# Mutating a minibinder against a Duganella BPSL0067 family protein

The target was a BPSL0067 family protein from Duganella: MEYRYKGSLAALENAAPVGDGGSVALVCHYAGAPATAVWRPGPRVLDALRVWPGTAIATFAAPTAGYTPMQGQCAALFLAAGPPDAEGRPSYIVILEQAPQQRIQPRIVRRYTPQQVKGLRLADCDNAEAYYLIR

The starting binder was: SELFEFLLFLALNIYQLFQFLLKKSPGQISDELKRYYKEYLKLAKKMKKAEDNGEEIDEKDIKELEEYSKIIDKRIDEIAEKQ

Modelled complex:
Amino acid sequence: MEYRYKGSLAALENAAPVGDGGSVALVCHYAGAPATAVWRPGPRVLDALRVWPGTAIATFAAPTAGYTPMQGQCAALFLAAGPPDAEGRPSYIVILEQAPQQRIQPRIVRRYTPQQVKGLRLADCDNAEAYYLIR
Amino acid sequence: SELFEFLLFLALNIYQLFQFLLKKSPGQISDELKRYYKEYLKLAKKMKKAEDNGEEIDEKDIKELEEYSKIIDKRIDEIAEKQ
């Protein structure tokens, strides 16, 4: 089962954060996602055939892991994928996110190789490869 | 239909990318790109109307929509890389 916000995503841009202002609160409030304890990773966003705008997504440290509410992990509403590369995979996605003391805003999240992740010390939230649909 | 759902998905995805770029890089969006986007939306609406009426979707329109999508996606990607 997918969790998806079906209202106006444009109306959410620059809105005040909801709940505690954390990323999880955004998807629970707007997409109706349950408490994080029951989240499981669905399809990887970059591998999914279709991800509808407003779909709740989150980072998972591993395909078999549950969600860990810690620094470097986050949830967001999916907005769009960039054009697919030669292998049919987007090189970036655009998400709608919130953070404490920030308004709800879109962010581009690029795809990185494992070597780039290690070399740049990227968190899962900064890497499009780490995002999955929330199941 | 499965084809219609795919076309709707493409239209929504392009809409979201276009709105993002309008806010982040408005000066990079040429009048020509706006015209391609308008033609893309016109074709998508025509195809939705045909589907709603139980009519067959014209294969020429499908190919034209795919060509517009490709042009729009390439230009959007170029603009996004300049951020």

Binding was never measured, and every structure and outcome described here is a computed prediction.

## Binder helices 1 and 3

In trial 1, the binder mutation p.Asn13Gln was predicted to hinder binding and was dropped. It lengthened an amide side chain on helix 1 by one carbon. Neither version could be placed reliably on the target, so contacts offered no explanation.

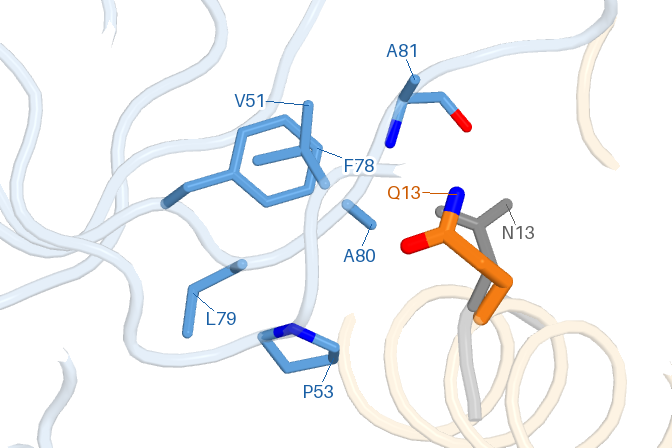
Binder p.Asn13Gln near target Leu79, Ala80 and Ala81, with the old side chain gray, the new one orange and target residues blue. Only one of the repeated predictions is pictured each time, with dashes for its possible hydrogen bonds; some don't hold up in repeat predictions, and the text doesn't count them.

With p.Ala80Val in trial 2, the binder's predicted hold tightened greatly, making this the best design so far. The complex now had a defined arrangement, in which Val80 on helix 3 rested against target Tyr92 and made a backbone hydrogen bond to target Arg110. Valine's two extra methyl groups probably supplied a hydrophobic anchor.

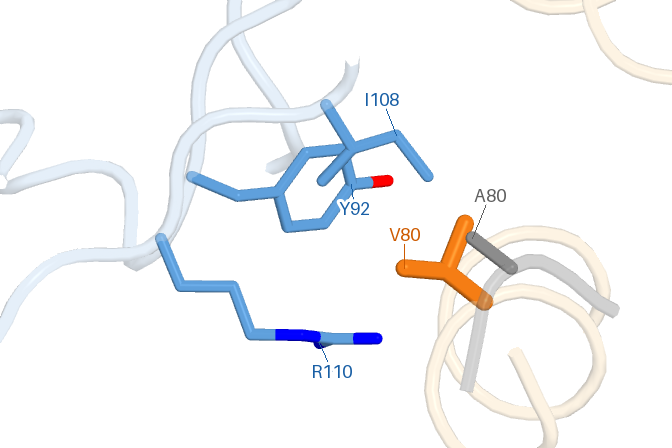
Binder p.Ala80Val with target Tyr92, Ile108 and Arg110.

## The target loop around Arg50 and Trp52

For p.Phe9Ala in trial 3, the predicted change in binding was a decrease, so Phe9 stayed. Its ring had lain against target Arg50, Val51 and Trp52. Alanine no longer reached Val51, and binder Phe6 lost contact with Arg50, suggesting that a methyl group covered too little of this loop.

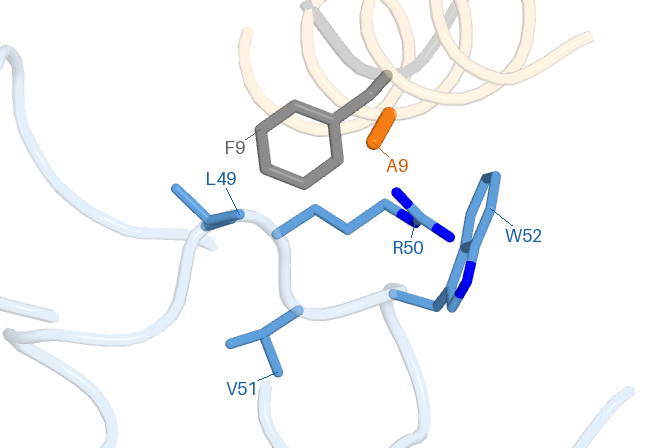
Binder p.Phe9Ala with target Arg50, Val51 and Trp52.

In trial 4, p.Glu2Trp gave a binder predicted to be far looser than the best design so far, and was rejected. Glu2 had formed a salt bridge with target Arg50, whereas tryptophan only grazed that residue. The lost charge pairing, the added bulk or both may have been responsible.

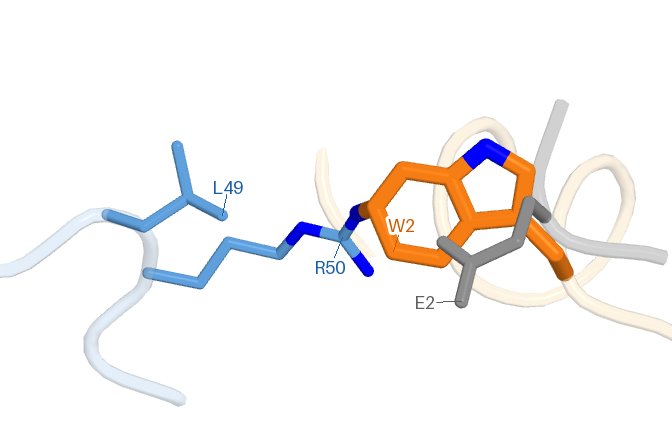
Binder p.Glu2Trp beside target Leu49 and Arg50.

Carrying p.Phe9Gln in trial 5, the modelled complex appeared far less stable, and Phe9 was again retained. Where the ring had covered target Arg50, Val51 and Trp52, the variant had no dependable placement at all. A flexible, polar amide was apparently a poor substitute for a flat aromatic face.

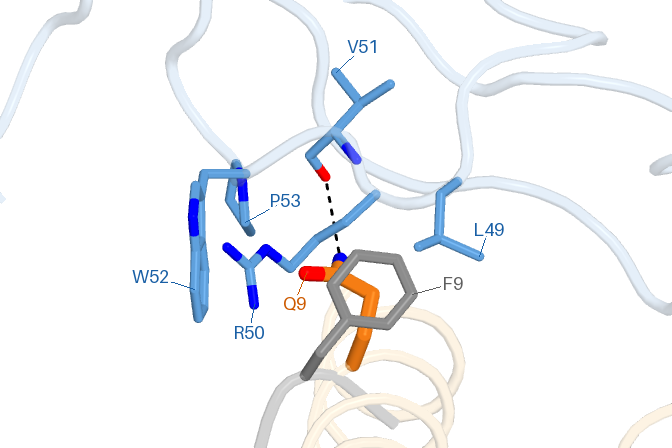
Binder p.Phe9Gln with the target loop from Leu49 to Pro53.

## The target strands bearing Ala80 and Arg110

Trial 6 repeated p.Asn13Gln, now alongside binder Val80, and the prediction was a large regression from the best design so far. Asn13, which was kept, touched target Ala80 and hydrogen-bonded to the backbone of target Ala81. Glutamine preserved the packing but lost the bond, probably because its extra carbon misplaced the amide.

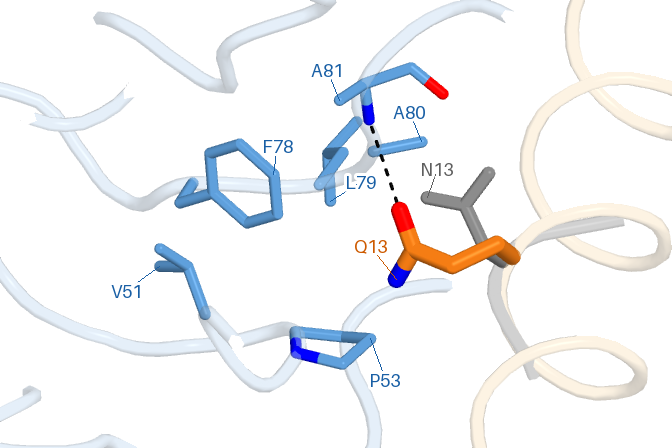
Binder p.Asn13Gln with target Phe78 through Ala81.

For this binder, p.Leu17Val in trial 7 was predicted to hinder binding severely and was discarded. Leu17 had nestled against target Ala80 and Ala81, but with valine the binder's position became uncertain. Alanines project very little, so leucine's longer reach may have been needed to meet them.

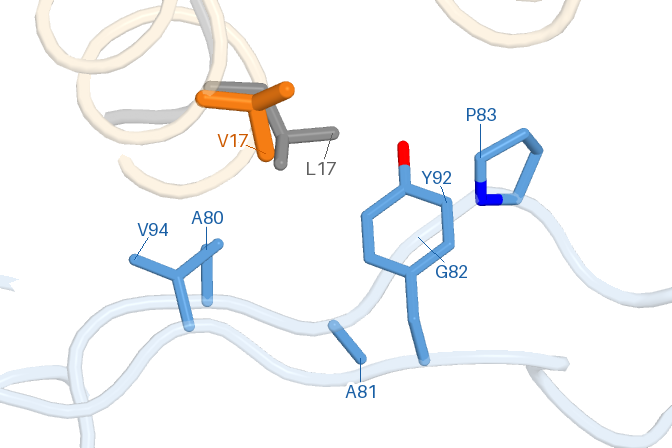
Binder p.Leu17Val near target Ala80, Ala81 and Val94.

With p.Gln83Leu in trial 8, the modelled hold tightened, and the variant became the best design so far. The terminal glutamine had only brushed target Ile108 and Arg110. Leu83 made a backbone hydrogen bond to Arg110, although binder Lys23 lost its packing against target Glu13. A leucine side chain cannot form hydrogen bonds, so it may have helped by repositioning the chain end.

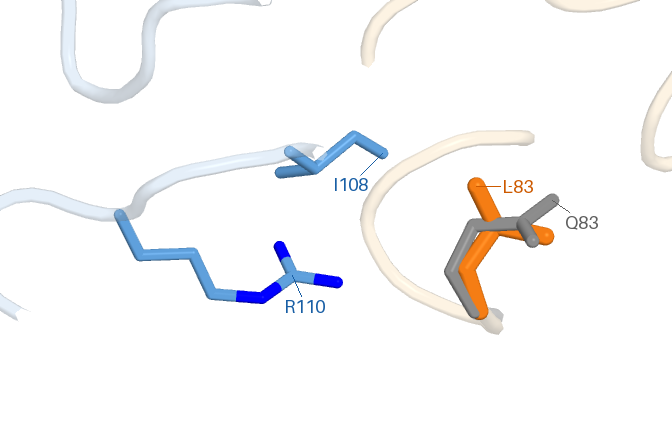
Binder p.Gln83Leu beside target Ile108 and Arg110.

## Along the binder's helical face

Trial 9 combined p.Glu5Asn, p.Phe9His and p.Glu81Leu; predicted binding decreased, and none was kept. His9 contacted target Arg50 and Trp52 but traded packing against Val51 for a hydrogen bond to its backbone. Binder position 5 still only skimmed that loop, as position 81 did target Arg110. Binder Glu2 regained its salt bridge to Arg50, while binder Phe6 lost contact there. The setback could not be assigned to one mutation.

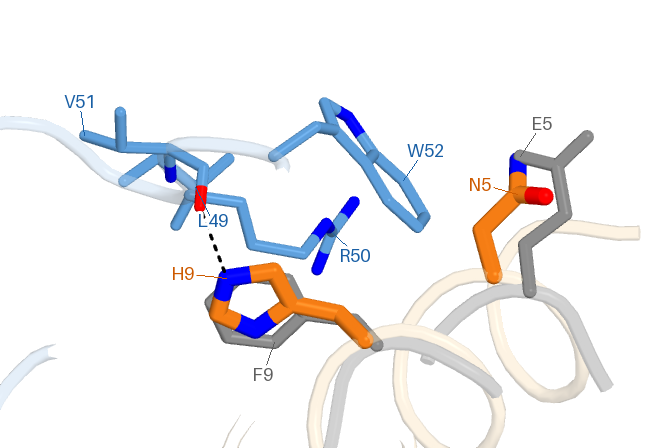
Binder p.Phe9His and p.Glu5Asn with target Arg50, Val51 and Trp52.

In trial 10, p.Asn13Phe, p.Phe20Leu and p.Asp77Gln gave a binder expected to be far looser than the best design so far, and all were dropped. Asn13 had bonded to the backbone of target Ala81, Phe20 had covered target Val94, Pro106 and Ile108, and Asp77 had touched target Pro83 and bonded to target Tyr92. No reliable arrangement survived, perhaps because several anchors changed at once.

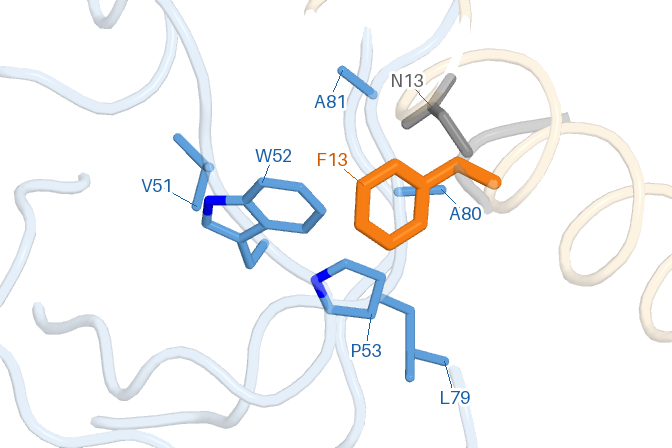
Binder p.Asn13Phe, superimposed on the earlier design's pose, near target Leu79, Ala80 and Ala81.

Carrying p.Leu12Ala in trial 11, the modelled complex appeared about as stable as the best design so far, which was left unchanged. Alanine met target Trp52 and Pro53 as leucine had, though binder Leu8 lost contact with Trp52. Position 12 seemed not to need a large side chain.

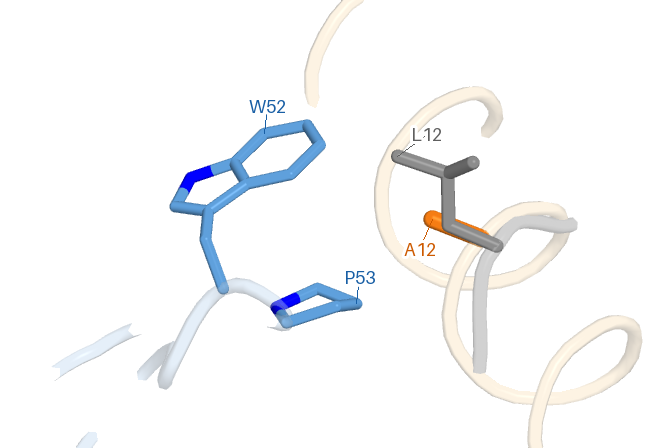
Binder p.Leu12Ala against target Trp52 and Pro53.

Trial 12, p.Glu2Tyr, was a large predicted regression and was rejected. Glu2 had no persistent target contact in the best design so far, so a broken salt bridge could not readily explain this. Tyrosine grazed target Arg50, and the distant bond from binder Leu83 to target Arg110 disappeared. Together with the tryptophan result, this suggested that aromatic bulk suited position 2 poorly.

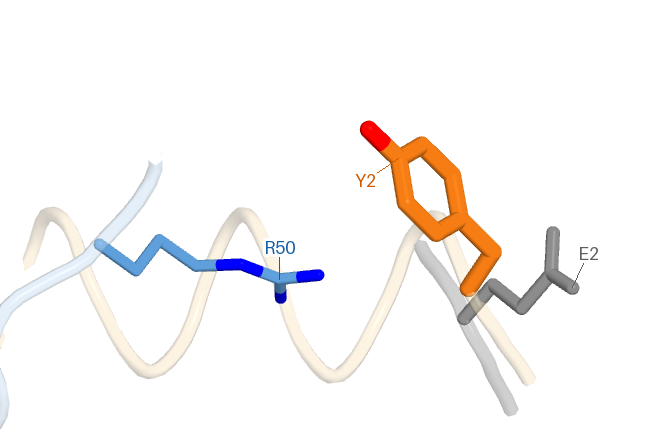
Binder p.Glu2Tyr beside target Arg50.

In trial 13, p.Val80Leu was predicted to hinder binding greatly, so Val80 stayed. Leucine kept the contacts with target Tyr92 and Arg110 and also reached Ile108, while binder Phe20 and Lys23 gained contacts with target Arg107 and Pro106, respectively. These gains did not explain the result; possibly the longer side chain shifted how the helices sat.

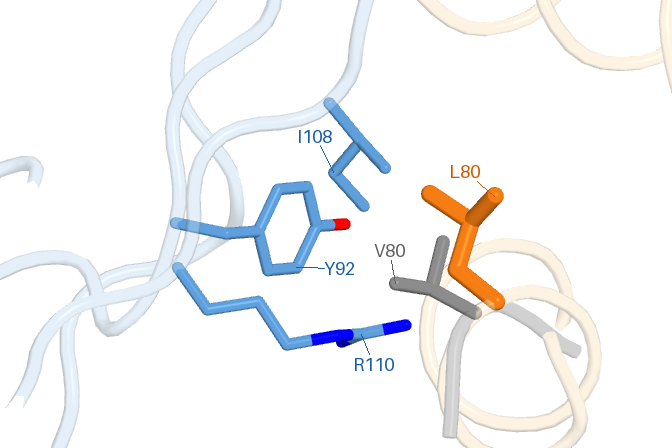
Binder p.Val80Leu with target Tyr92, Ile108 and Arg110.

## Target Trp52 and the wider interface

With p.Glu5Trp, p.Leu8Ile and p.Phe9Glu in trial 14, the predicted hold loosened sharply, and the set was discarded. Leu8 had leaned on target Trp52, Phe9 had covered target Arg50 through Trp52, and Glu5 had skimmed the same loop. The variant could not be positioned with confidence. Losing the ring was a plausible cause, given trial 5, but was not isolated here.

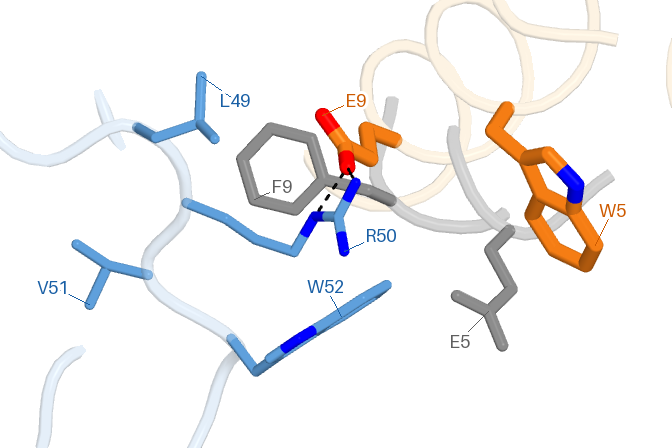
Binder p.Phe9Glu and p.Glu5Trp with target Leu49 through Trp52.

For p.Phe9Glu, p.Leu12Ala and p.Gln16Glu in trial 15, the computed change in binding was a large decrease, and none was adopted. Positions 9 and 12 kept their packing partners, and Glu9 added hydrogen bonds to the backbone of target Val51 and Trp52. Glu16 kept target Pro53 but exchanged target Leu79 for target Leu9. Binder Phe6, Leu8 and Leu17 lost packing, while binder Leu83 reached target Ile108. Stripping water from two carboxylates may have cost more than the new bonds repaid.

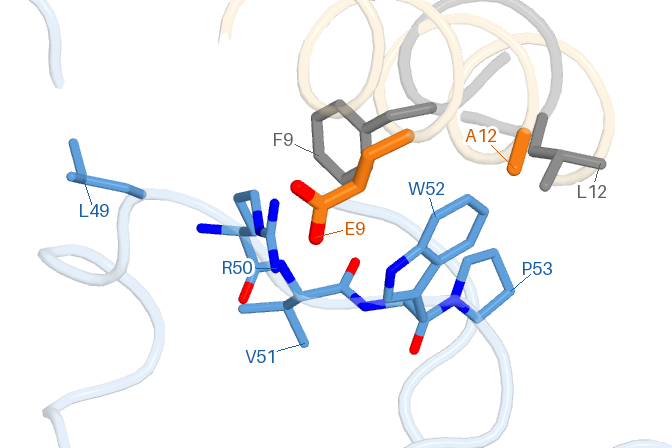
Binder p.Phe9Glu and p.Leu12Ala with target Arg50 through Pro53.

In trial 16, p.Leu8Gly, p.Leu17Tyr and p.Leu83Glu produced a binder predicted to be far looser, so all three leucines stayed. Leu8 had contacted target Trp52, Leu17 target Ala80 and Ala81, and Leu83 target Arg110; the variant found no trustworthy placement. Glycine may have weakened the helix, or tyrosine crowded the alanines, but the effects could not be separated.

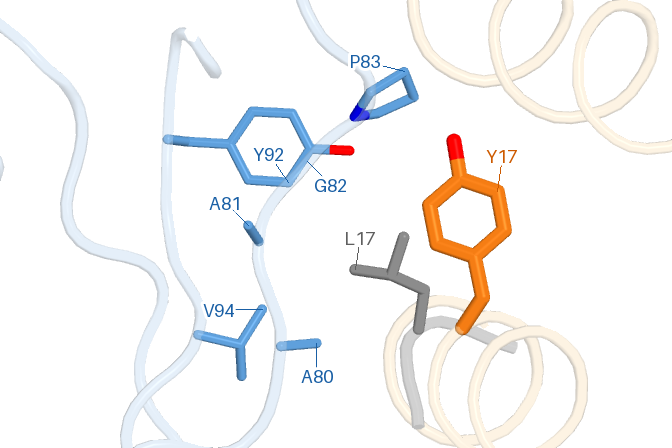
Binder p.Leu17Tyr, superimposed on the earlier design's pose, near target Ala80, Ala81 and Tyr92.

Carrying p.Phe9Tyr, p.Leu12Val and p.Ile76Phe in trial 17, the modelled complex appeared more stable than the best design so far, and all three were kept. Tyr9 preserved the packing against target Arg50, Val51 and Trp52 and added a hydrogen bond to the Val51 backbone. Val12 still met target Trp52 and Pro53, while Phe76 lightly touched target Pro83 as well as Tyr92. Binder Phe6, Leu8 and Gln16 lost contact with target Arg50, Trp52 and Leu79, respectively. A large ring bearing a hydroxyl plausibly suited the loop, but no single mutation could be credited.

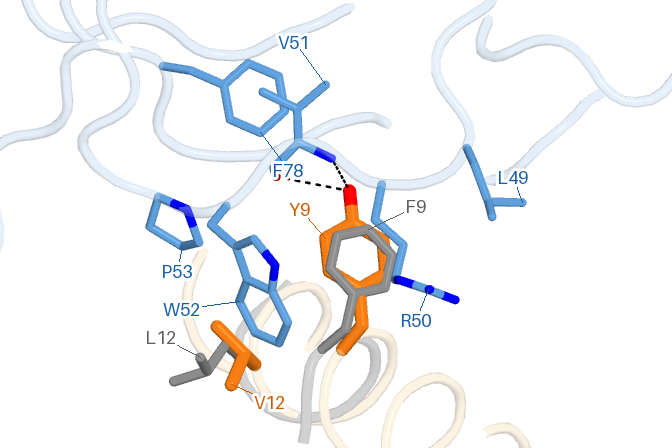
Binder p.Phe9Tyr and p.Leu12Val with target Arg50 through Pro53.

## The interface as a whole

The overall best design came from trial 17 and carried p.Phe9Tyr, p.Leu12Val, p.Ile76Phe, p.Ala80Val and p.Gln83Leu. It had a confidently modelled interface and was predicted to bind far better than the starting binder.

Its sequence was: SELFEFLLYLAVNIYQLFQFLLKKSPGQISDELKRYYKEYLKLAKKMKKAEDNGEEIDEKDIKELEEYSKIIDKRFDEIVEKL

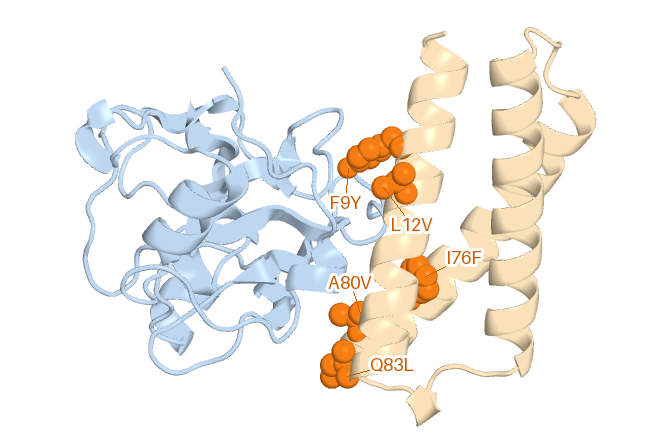
The final complex, with the target pale blue, the binder pale orange and side chains that differ from the start as orange spheres.

On binder helix 1, the predictions favored phenylalanine or tyrosine at position 9, against target Arg50 through Trp52, while position 12 tolerated nonpolar side chains of different sizes. They preferred the short amide of Asn13 and the reach of Leu17 opposite target Ala80 and Ala81. Binder Phe20 covered the target's Val94, Pro106 and Ile108 patch, Gln16 met target Pro53, Lys23 paired with target Glu13, and Asp73 and Asp77 touched target Pro83, though none of these five was tested alone.

At the binder's other end, the predictions favored valine over both alanine and leucine at position 80, against target Tyr92, and leucine at position 83, with both positions making backbone hydrogen bonds to target Arg110. They disfavored aromatic residues at binder position 2, small or flexible polar residues at 9, a longer amide at 13 and a shorter side chain at 17. Extra contacts or hydrogen bonds alone did not ensure better predicted binding.